# Nanobody design against an RNA-binding S4 domain-containing protein from Halanaerobiales

Target sequence: MFDEDKLLNHLHREEDRRLGSHVLDKCEQVLKYHKTQATDFLNPYQIEIAVPLIEQVAEINFKKEGGYHRAERKRLVIFPEYLFPDLIEKQIKIYQLDGNFAFQKLTHRDFLGALMGLGLQRKMIGDILVHSDSAQIIVAAEIQDIIELKLDKVHQVPVEVKEIDESEIIKPVKHEKEILTTVASMRLDSVASSGFGDSRNKMSRDIENEKVKLNWKIESDPAAEVEIGDLISVRGRGRVKVEEQRGISNKGRIKLTLKRLT

Starting nanobody, numbered sequentially along the chain: QVQLVESGGGSAQPGGSLRLSCAVSGSDTDFLYMGWFRQAPGKQRELVARILRIIRITNYADSVKGRFTISRDNGWNTVYLQSNSLKPEDSAVYYCNVLTFSDDDWFNSKYWGQGTQVTVSS

This is the structural model for those sequences.
């Protein structure tokens, strides 16, 4: 039994504490039953909550499974420390979806919608990699039968489903655009408006309306402090990374390099 | 392939201070945290302090809270441990540590420096 109040007292959001409690329950199950446990797919923010908790538990280890080196969504696979990690069965499966997409370009939302339409929860779904004539999906291993037996179309386009391994993943190539700018302060509304090319007032409203994430977490405070290395996402608009501070102008404005990711 | 080189260890009197540094290179891989662990003779390696990159909080061992401060430069090329009010029980080899975001077997994403000795006279 863990002292969850002590272990979780640094987490201020109820959702984050709930995740932490669930992770600790998985660790307890590994210790009690000596069986591998896996988390749901977690985003990088959630992984940073989970990993320190797992590392405080003696006699267990973990590994991260996302399907490829830079996968954003990953399961944490937790197991007794006496087991060799390369002998732990993979807790994810990777599928290629092929179809005739010539008449209808399918989006990430279309593939996610098809998976959800089979009754699957987002928590069981990793990254979805959309290509011009195919897609590749990463899912929890326990749902393989549903994928292989029931996934036959995406949005009206028939698809063929084939299990593949990590070496067959076509890794996403992100196009980056460098933006050299200045801001009066490191406020979220100032940095994001500069990076996305919006007025500060419009960005402030989007933040307050929960359309903006700072480091994978919805941020509703336009005055939230932004730091070098942060990732800002606006619903439907893509992402901006805060790359570096180049200095301070004579008027005290902060010179920033941003990377627009599309 | 992250490489870590510690410096700043040495001897101190009780109540003294040391500043440890860790030069981090090869950091084209995203990472989850950077920090410091220590290992005294006959004991297991234990967390001293770390900085979580995304959440932006620090974790300190209870035994060092209020006495040690972890910090880093803006580019994450150097991680520091300011060790104040040193006690004989702080004597250990101190290791810089980075955990990356990569998919792994357990050896491929956790990196350690060579260690630097801190000795506090009794």
């Amino acid at each position: 039994m863990f002292d969850e109040d002590k272990l979780l007292n640094h987490l201020h959001r109820e959702e984050d504490r709930r995740l932490g409690s669930h992770v600790l329950d998985k660790c307890e199950q590994v210790l009690k039953y000596h069986k591998t446990q896996a988390t749901d797919f977690l985003n990088p923010y959630q992984i940073e909550i989970a990993v320190p908790l797992i590392e405080q538990v003696a006699e267990i280890n973990f590994k991260k499974e996302g399907g490829y080196h830079r996968a954003e969504r990953k399961r944490l696979v937790i197991f007794p420390e006496y087991l060799f990690p390369d002998l732990i069965e993979k807790q994810i499966k990777i599928y290629q979806l092929d179809g005739n997409f010539a008449f209808q370009k399918l989006t990430h939302r279309d593939f996610l919608g098809a998976l959800m339409g089979l009754g699957l929860q987002r928590k069981m779904i990793g990254d979805i990699l959309v290509h011009s004539d195919s897609a590749q999906i990463i899912v929890a291993a326990e749902i393989q039968d549903i994928i292989e037996l029931k996934l036959d179309k995406v949005h009206q386009v028939p698809v063929e489903v084939k299990e593949i391994d990590e070496s067959e993943i076509i890794k996403p190539v992100k196009h980056e655009k460098e933006i050299l700018t200045t801001v009066a302060s490191m406020r979220l509304d100032s940095v994001a408006s500069s990076g996305f090319g919006d007025s500060r007032n419009k960005m402030s409203r989007d933040i307050e309306n929960e359309k903006v994430k700072l480091n994978w977490k919805i941020e509703s405070d336009p005055a939230a402090e932004v730091e070098i290395g942060d990732l800002i996402s606006v619903r439907g608009r893509g992402r901006v990374k805060v790359e570096e501070q180049r200095g301070i102008s004579n008027k005290g404005r902060i010179k920033l390099t941003l990377k627009r990711l599309t | 392939q992250v490489q870590l080189v510690e410096s700043g260890g040495g001897s101190a009197q009780p109540g003294g201070s040391l500043r440890l540094s860790c030069a981090v290179s090869g950091s084209d891989t995203d990472f989850l945290y950077m920090g410091w662990f220590r290992q005294a003779p006959g004991k297991q390696r234990e967390l001293v302090a770390r900085i979580l990159r995304i959440i932006r909080i620090t974790n300190y061992a209870d035994s060092v809270k209020g006495r040690f401060t972890i910090s880093r430069d803006n580019g994450w090329n150097t991680v520091y441990l300011q060790s104040n009010s040193l006690k004989p029980e702080d004597s250990a080899v101190y290791y810089c540590n980075v955990l990356t975001f990569s998919d792994d077997d357990w050896f491929n994403s956790k990196y350690w420096g060579q260690g630097t000795q801190v000795t506090v006279s009794s």

All structures here are computed, and every change in binding is a prediction rather than a measurement.

## 1. Leu52 to His and Asp104 to Thr

Replacing the binder's Leu52 with His and Asp104 with Thr scored far below the starting design, which remained the baseline. Leu52, in CDR2, had rested against target Glu48 and Pro52, while Asp104, in CDR3, had formed a salt bridge with target Lys64. The variant could not be placed reliably on the target. A polar ring may suit that helical surface less than leucine, and threonine lacks the charge for a salt bridge, but their effects were not separated.

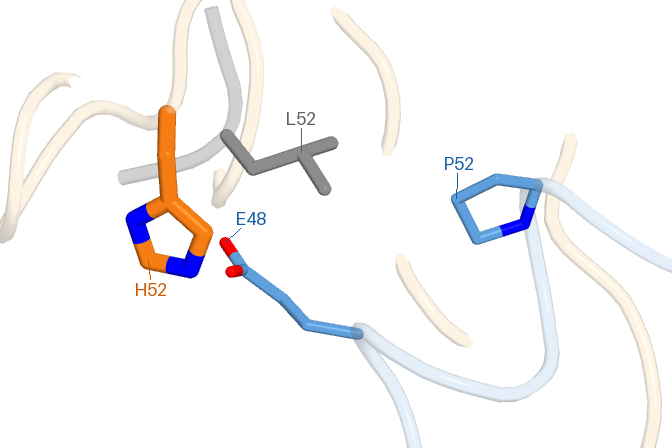
Leu52 to His on the earlier pose, beside target Glu48 and Pro52, with the old side chain gray, the new one orange and target residues blue. In every panel, a dashed line is a polar contact in that particular model; the text follows the consensus of the predictions, so the two can differ.

## 2. Leu52 to Pro, Phe101 to Trp, Asp103 to Glu and Asp104 to Asn

Together, Leu52 to Pro, Phe101 to Trp, Asp103 to Glu and Asp104 to Asn were predicted to impair binding greatly and were dropped. The binder's Pro52 only grazed target Glu48. In CDR3, Trp101 stayed near target Glu72 and Lys74 but lost the phenylalanine's packing against Pro44 and Ile47. Glu103 and Asn104 made hydrogen bonds in place of the aspartates' salt bridges to target Lys74 and Lys64, respectively. Any of these losses could have contributed.

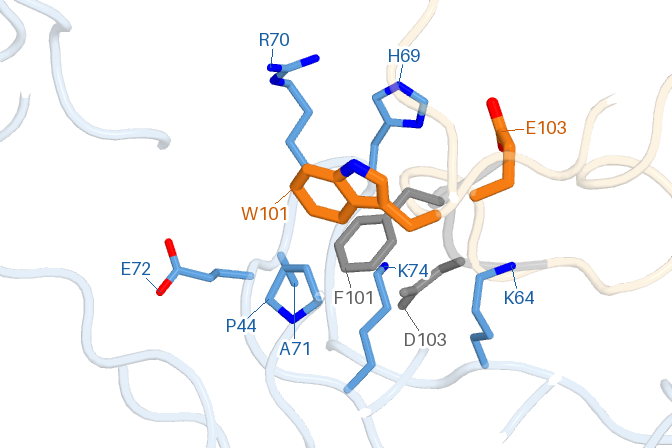
Phe101 to Trp and Asp103 to Glu, with target residues including Pro44, Lys64, Glu72 and Lys74.

## 3. Arg56 to Asn and Asn59 to Gly

The variant with Arg56 to Asn and Asn59 to Gly, both in CDR2, scored far below the baseline and was discarded. No dependable binding arrangement emerged. Arg56 had formed salt bridges with target Glu227 and Asp230, which a short, neutral asparagine cannot do. Asn59 had no persistent contact, making the arginine the likelier cause, although glycine could also have loosened the loop.

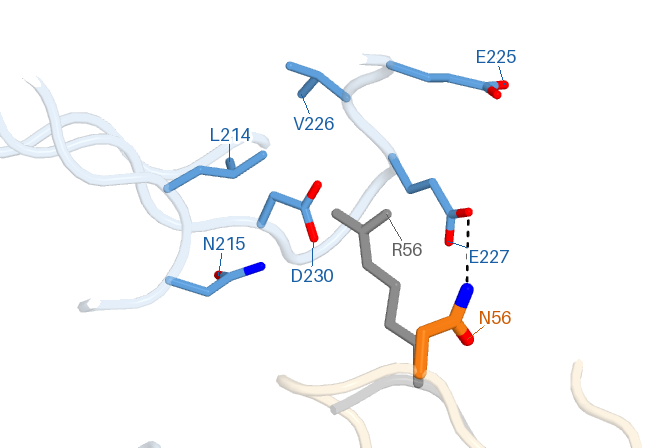
Arg56 to Asn, with target residues including Glu225, Glu227 and Asp230.

## 4. Asp30 to Ser and Asp104 to Glu

Changing Asp30 to Ser and Asp104 to Glu was predicted to impair binding, so the baseline stood. In CDR1, Ser30 lost the aspartate's salt bridge to target Arg70. Glu104 retained its charge but merely brushed target His69 instead of pairing with Lys64. Keeping a charge thus did not guarantee keeping its partner.

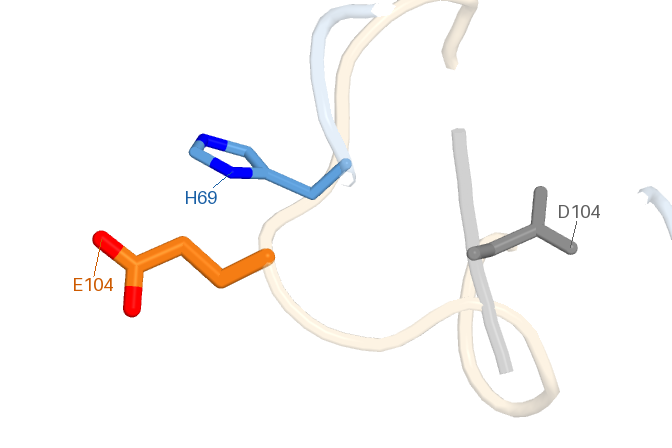
Asp104 to Glu near target His69, with the old binder laid onto the new pose.

## 5. Arg53 to His and Ile54 to Glu

With Arg53 changed to His and Ile54 to Glu, the nanobody scored far below the baseline, and neither replacement was kept. Its position on the target became uncertain. Both original CDR2 residues had made backbone hydrogen bonds with target Glu48, and Ile54 had nestled among target Pro44, Tyr45, Glu48, Asn215 and Trp216. Putting a carboxylate in this partly hydrophobic site, beside another glutamate, was plausibly costly, though His53 may have shared the blame.

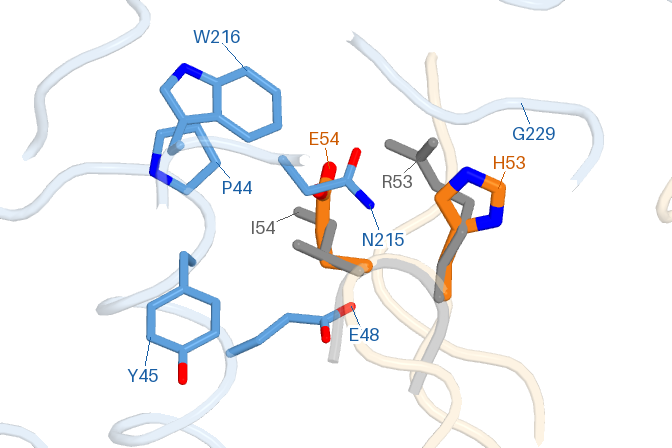
Ile54 to Glu and Arg53 to His on the earlier pose, with target residues including Tyr45, Glu48 and Trp216.

## 6. Thr58 to Ala

Thr58 to Ala was predicted to improve binding and became the baseline. Neither side chain at this CDR2 position contacted the target consistently. Elsewhere, the binder's Asp104 gained packing against target Lys64, but the contacts offered no direct explanation for the gain.

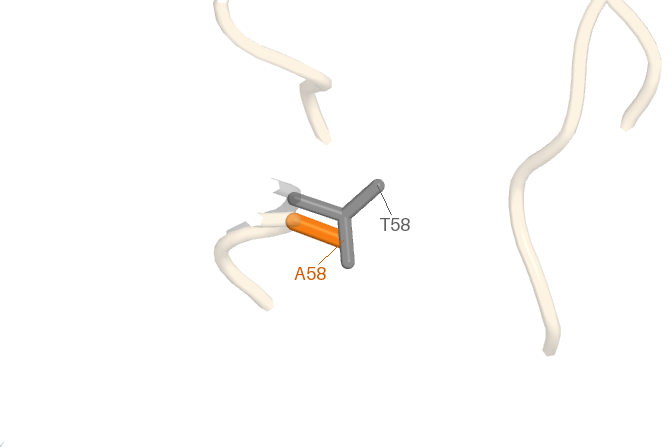
Thr58 to Ala, with no target residue close enough to be drawn.

## 7. Arg56 to Leu

On its own, Arg56 to Leu scored far below the baseline and was rejected. Leucine scarcely reached target Glu227 and could not reproduce the salt bridges to Glu227 and Asp230. The binder also lost contacts from Ile55 to target Ile49 and from Asp104 to target Lys64. Taken with the asparagine variant, this suggested that the acidic patch favors a long, positively charged side chain.

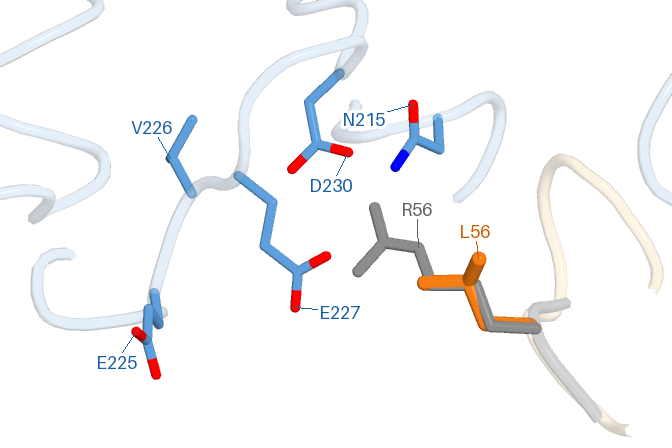
Arg56 to Leu, with target residues including Glu227 and Asp230.

## 8. Tyr33 to Phe and Phe107 to Leu

A large impairment of binding was predicted for Tyr33 to Phe with Phe107 to Leu, leaving the baseline unchanged. Without its hydroxyl, CDR1 residue 33 lost its hydrogen bond to target Glu55 and lay against Val51 instead. In CDR3, Leu107 contacted target Asn61 rather than Pro85, and Asp104 lost contacts with target Lys64. The missing hydroxyl was a reasonable suspect but was never tested alone.

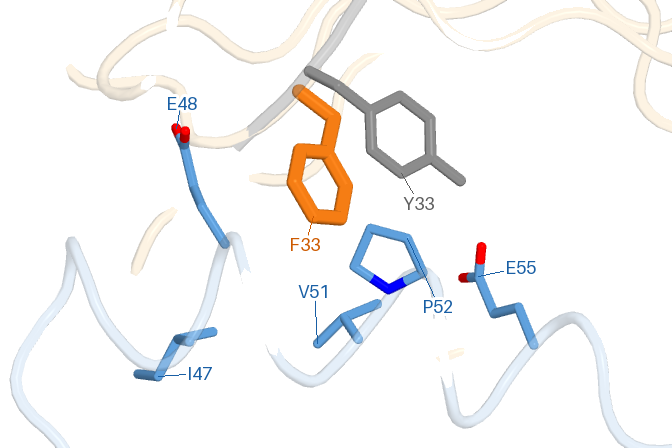
Tyr33 to Phe, with target residues including Val51, Pro52 and Glu55.

## 9. Thr29 to Asp and Trp106 to Ser

Thr29 to Asp and Trp106 to Ser scored above the baseline, and both were carried forward. In CDR1, Asp29 turned a hydrogen bond with target Lys241 into a salt bridge, although it also approached the like-charged target Glu243. Ser106, in CDR3, gave up the tryptophan's contact with target Pro85. The binder's Arg56 gained a hydrogen bond to the backbone of target Ile228, while several other contacts disappeared, including framework Arg72's salt bridge to target Glu227. The new charge pair may have helped, but neither replacement could be credited individually.

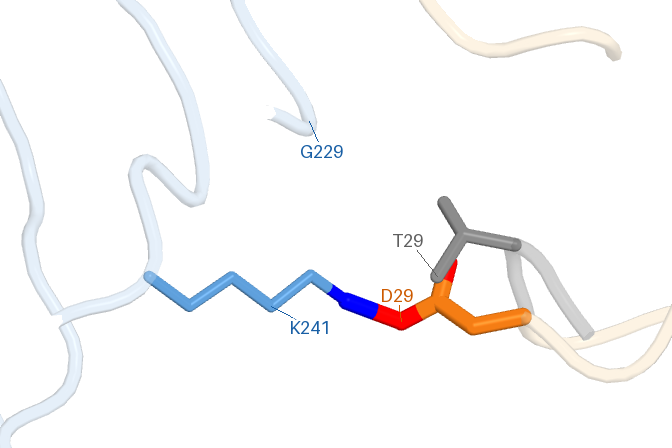
Thr29 to Asp beside target Gly229 and Lys241.

## 10. Ser109 to Asn

The CDR3 replacement Ser109 to Asn scored below the baseline and was set aside. Both residues made only marginal contact with target Lys64, so the contacts left the decline unexplained.

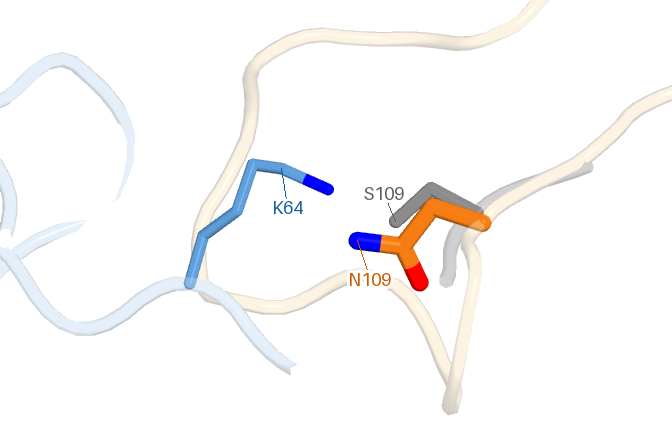
Ser109 to Asn beside target Lys64.

## 11. Asp104 to Gly

Asp104 to Gly left predicted binding essentially unchanged and was not adopted. In this baseline, Asp104 no longer had a stable target contact. Glycine made a main-chain hydrogen bond with the backbone of target Lys64, and the binder's Arg72 regained its salt bridge to target Glu227. The aspartate therefore appeared dispensable by this stage, despite its presence among the replacements in earlier low-scoring variants.

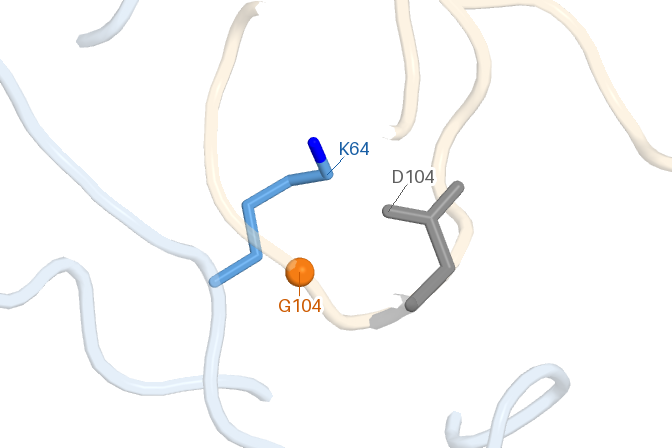
Asp104 to Gly beside target Lys64, with the old binder laid onto the new pose.

## 12. Asp30 to Glu, Arg53 to Leu, Ile55 to Tyr and Ser102 to Arg

Combining Asp30 to Glu, Arg53 to Leu, Ile55 to Tyr and Ser102 to Arg was predicted to impair binding severely, and the baseline was retained. The model found no trustworthy placement. Previously, Asp30 had paired with target Arg70, Ser102 had touched target His69, and Arg53 and Ile55 had made backbone hydrogen bonds with target Glu48. Ile55 had also fitted against target Tyr45 and Ile49, where tyrosine might have been too bulky. With all three CDRs altered, the cause remained open.

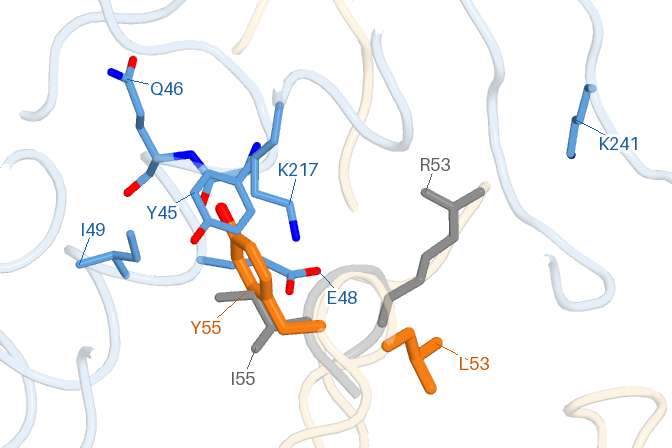
Ile55 to Tyr and Arg53 to Leu on the earlier pose, with target residues including Tyr45, Glu48 and Ile49.

## 13. Ile55 to Ala, Phe101 to Trp, Phe107 to Leu and Asn108 to Pro

The variant carrying Ile55 to Ala, Phe101 to Trp, Phe107 to Leu and Asn108 to Pro scored above the baseline and replaced it. The nanobody shifted on the target. Ala55 preserved the backbone hydrogen bond to target Glu48 and the packing against Tyr45, while giving up Ile49.

Trp101 left the phenylalanine's site around target Pro44, Ile47, Glu72 and Lys74 for Val51, Phe62 and Lys64. Leu107 lay against target Lys63 and Pro85, and Pro108 met target Phe62, where asparagine had made no lasting contact. Binder Leu32 and Tyr33 gained packing on the target helix, although binder Arg50 lost its salt bridge to target Glu55.

The new nonpolar contacts may have outweighed the losses. Trp101 and Leu107 had each appeared in a low-scoring variant, so the gain belonged to this combination rather than demonstrably to either residue.

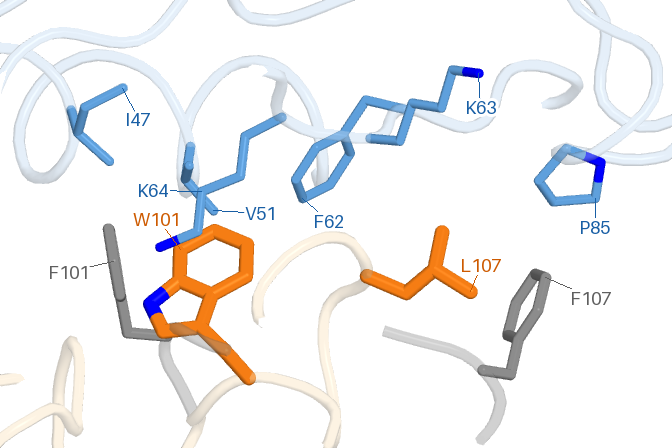
Phe101 to Trp and Phe107 to Leu, with the old binder laid onto the new pose and target residues including Val51, Phe62, Lys64 and Pro85.

## 14. Asp105 to Leu

Asp105 to Leu scored about level with the baseline and was not kept. This CDR3 position exchanged a salt bridge to target Lys64 for a backbone hydrogen bond, while staying against target His69. Binder Asp30 also regained a salt bridge with target Arg70, possibly offsetting the loss.

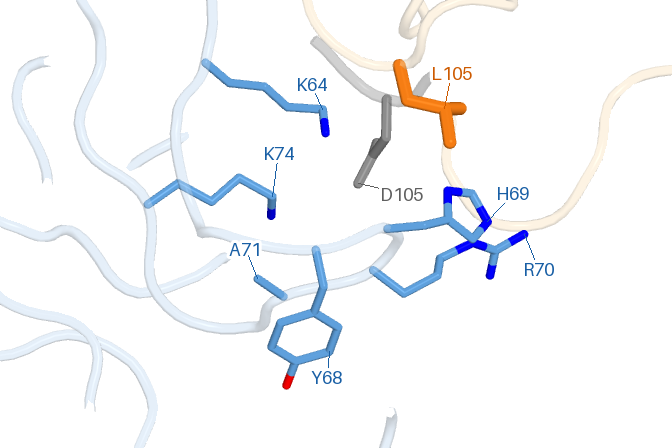
Asp105 to Leu, with target residues including Lys64, His69 and Arg70.

## 15. Asp105 to His

Predicted binding hardly moved with Asp105 to His, and aspartate stayed. Histidine made a backbone hydrogen bond with target Lys64 and both packed against and hydrogen-bonded to target His69. Acidic, hydrophobic and polar residues thus performed similarly here, suggesting that the salt bridge was not essential.

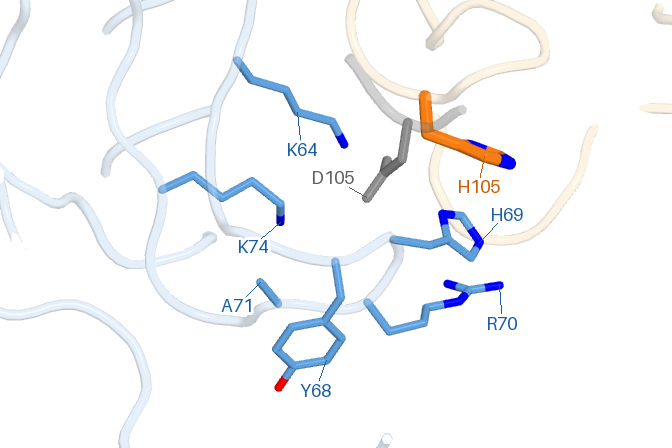
Asp105 to His, with target residues including Lys64, Tyr68 and His69.

## What the predictions favor

The best design was variant 13, which scored far above the start and had a confidently predicted interface. It carried Thr29 to Asp, Ile55 to Ala, Thr58 to Ala, Phe101 to Trp, Trp106 to Ser, Phe107 to Leu and Asn108 to Pro.

Final sequence: QVQLVESGGGSAQPGGSLRLSCAVSGSDDDFLYMGWFRQAPGKQRELVARILRIARIANYADSVKGRFTISRDNGWNTVYLQSNSLKPEDSAVYYCNVLTWSDDDSLPSKYWGQGTQVTVSS

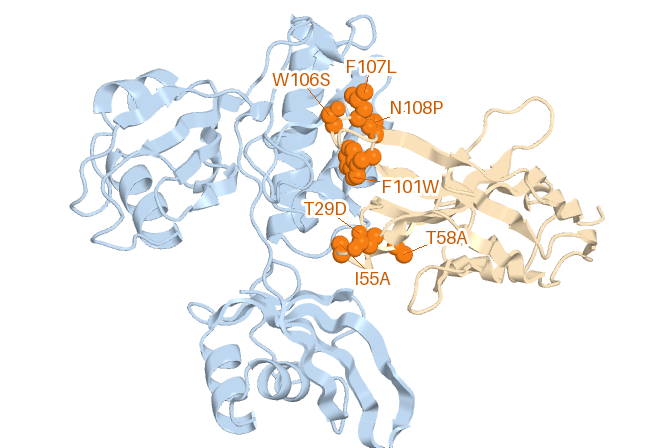
The final complex, with the target pale blue, the binder pale orange and side chains that differ from the start as orange spheres.

The clearest predicted preference was for a long, positive side chain at binder position 56, facing target Glu227 and Asp230. The predictions also favored keeping hydrophobic Leu52 and Ile54 against the target helix around Glu48, and the backbone hydrogen bonds from binder residues 53 to 55 to that glutamate, for which alanine sufficed at 55. Binder Tyr33's hydroxyl and Lys110's charge complemented target Glu55.

In CDR3, the favored combination set Trp101, Leu107 and Pro108 against the surface formed by target Val51, Phe62, Lys63, Lys64 and Pro85, with Ser106 bonding to the Lys64 backbone. Binder positions 104 and 105 tolerated the single replacements tried without gaining from them.

The predictions argued against neutralizing binder position 56 or placing asparagine at 109. Less certainly, because they came with other replacements, they discouraged histidine or proline at 52, an acid at 54, a bulky aromatic at 55 and loss of the hydroxyl at 33.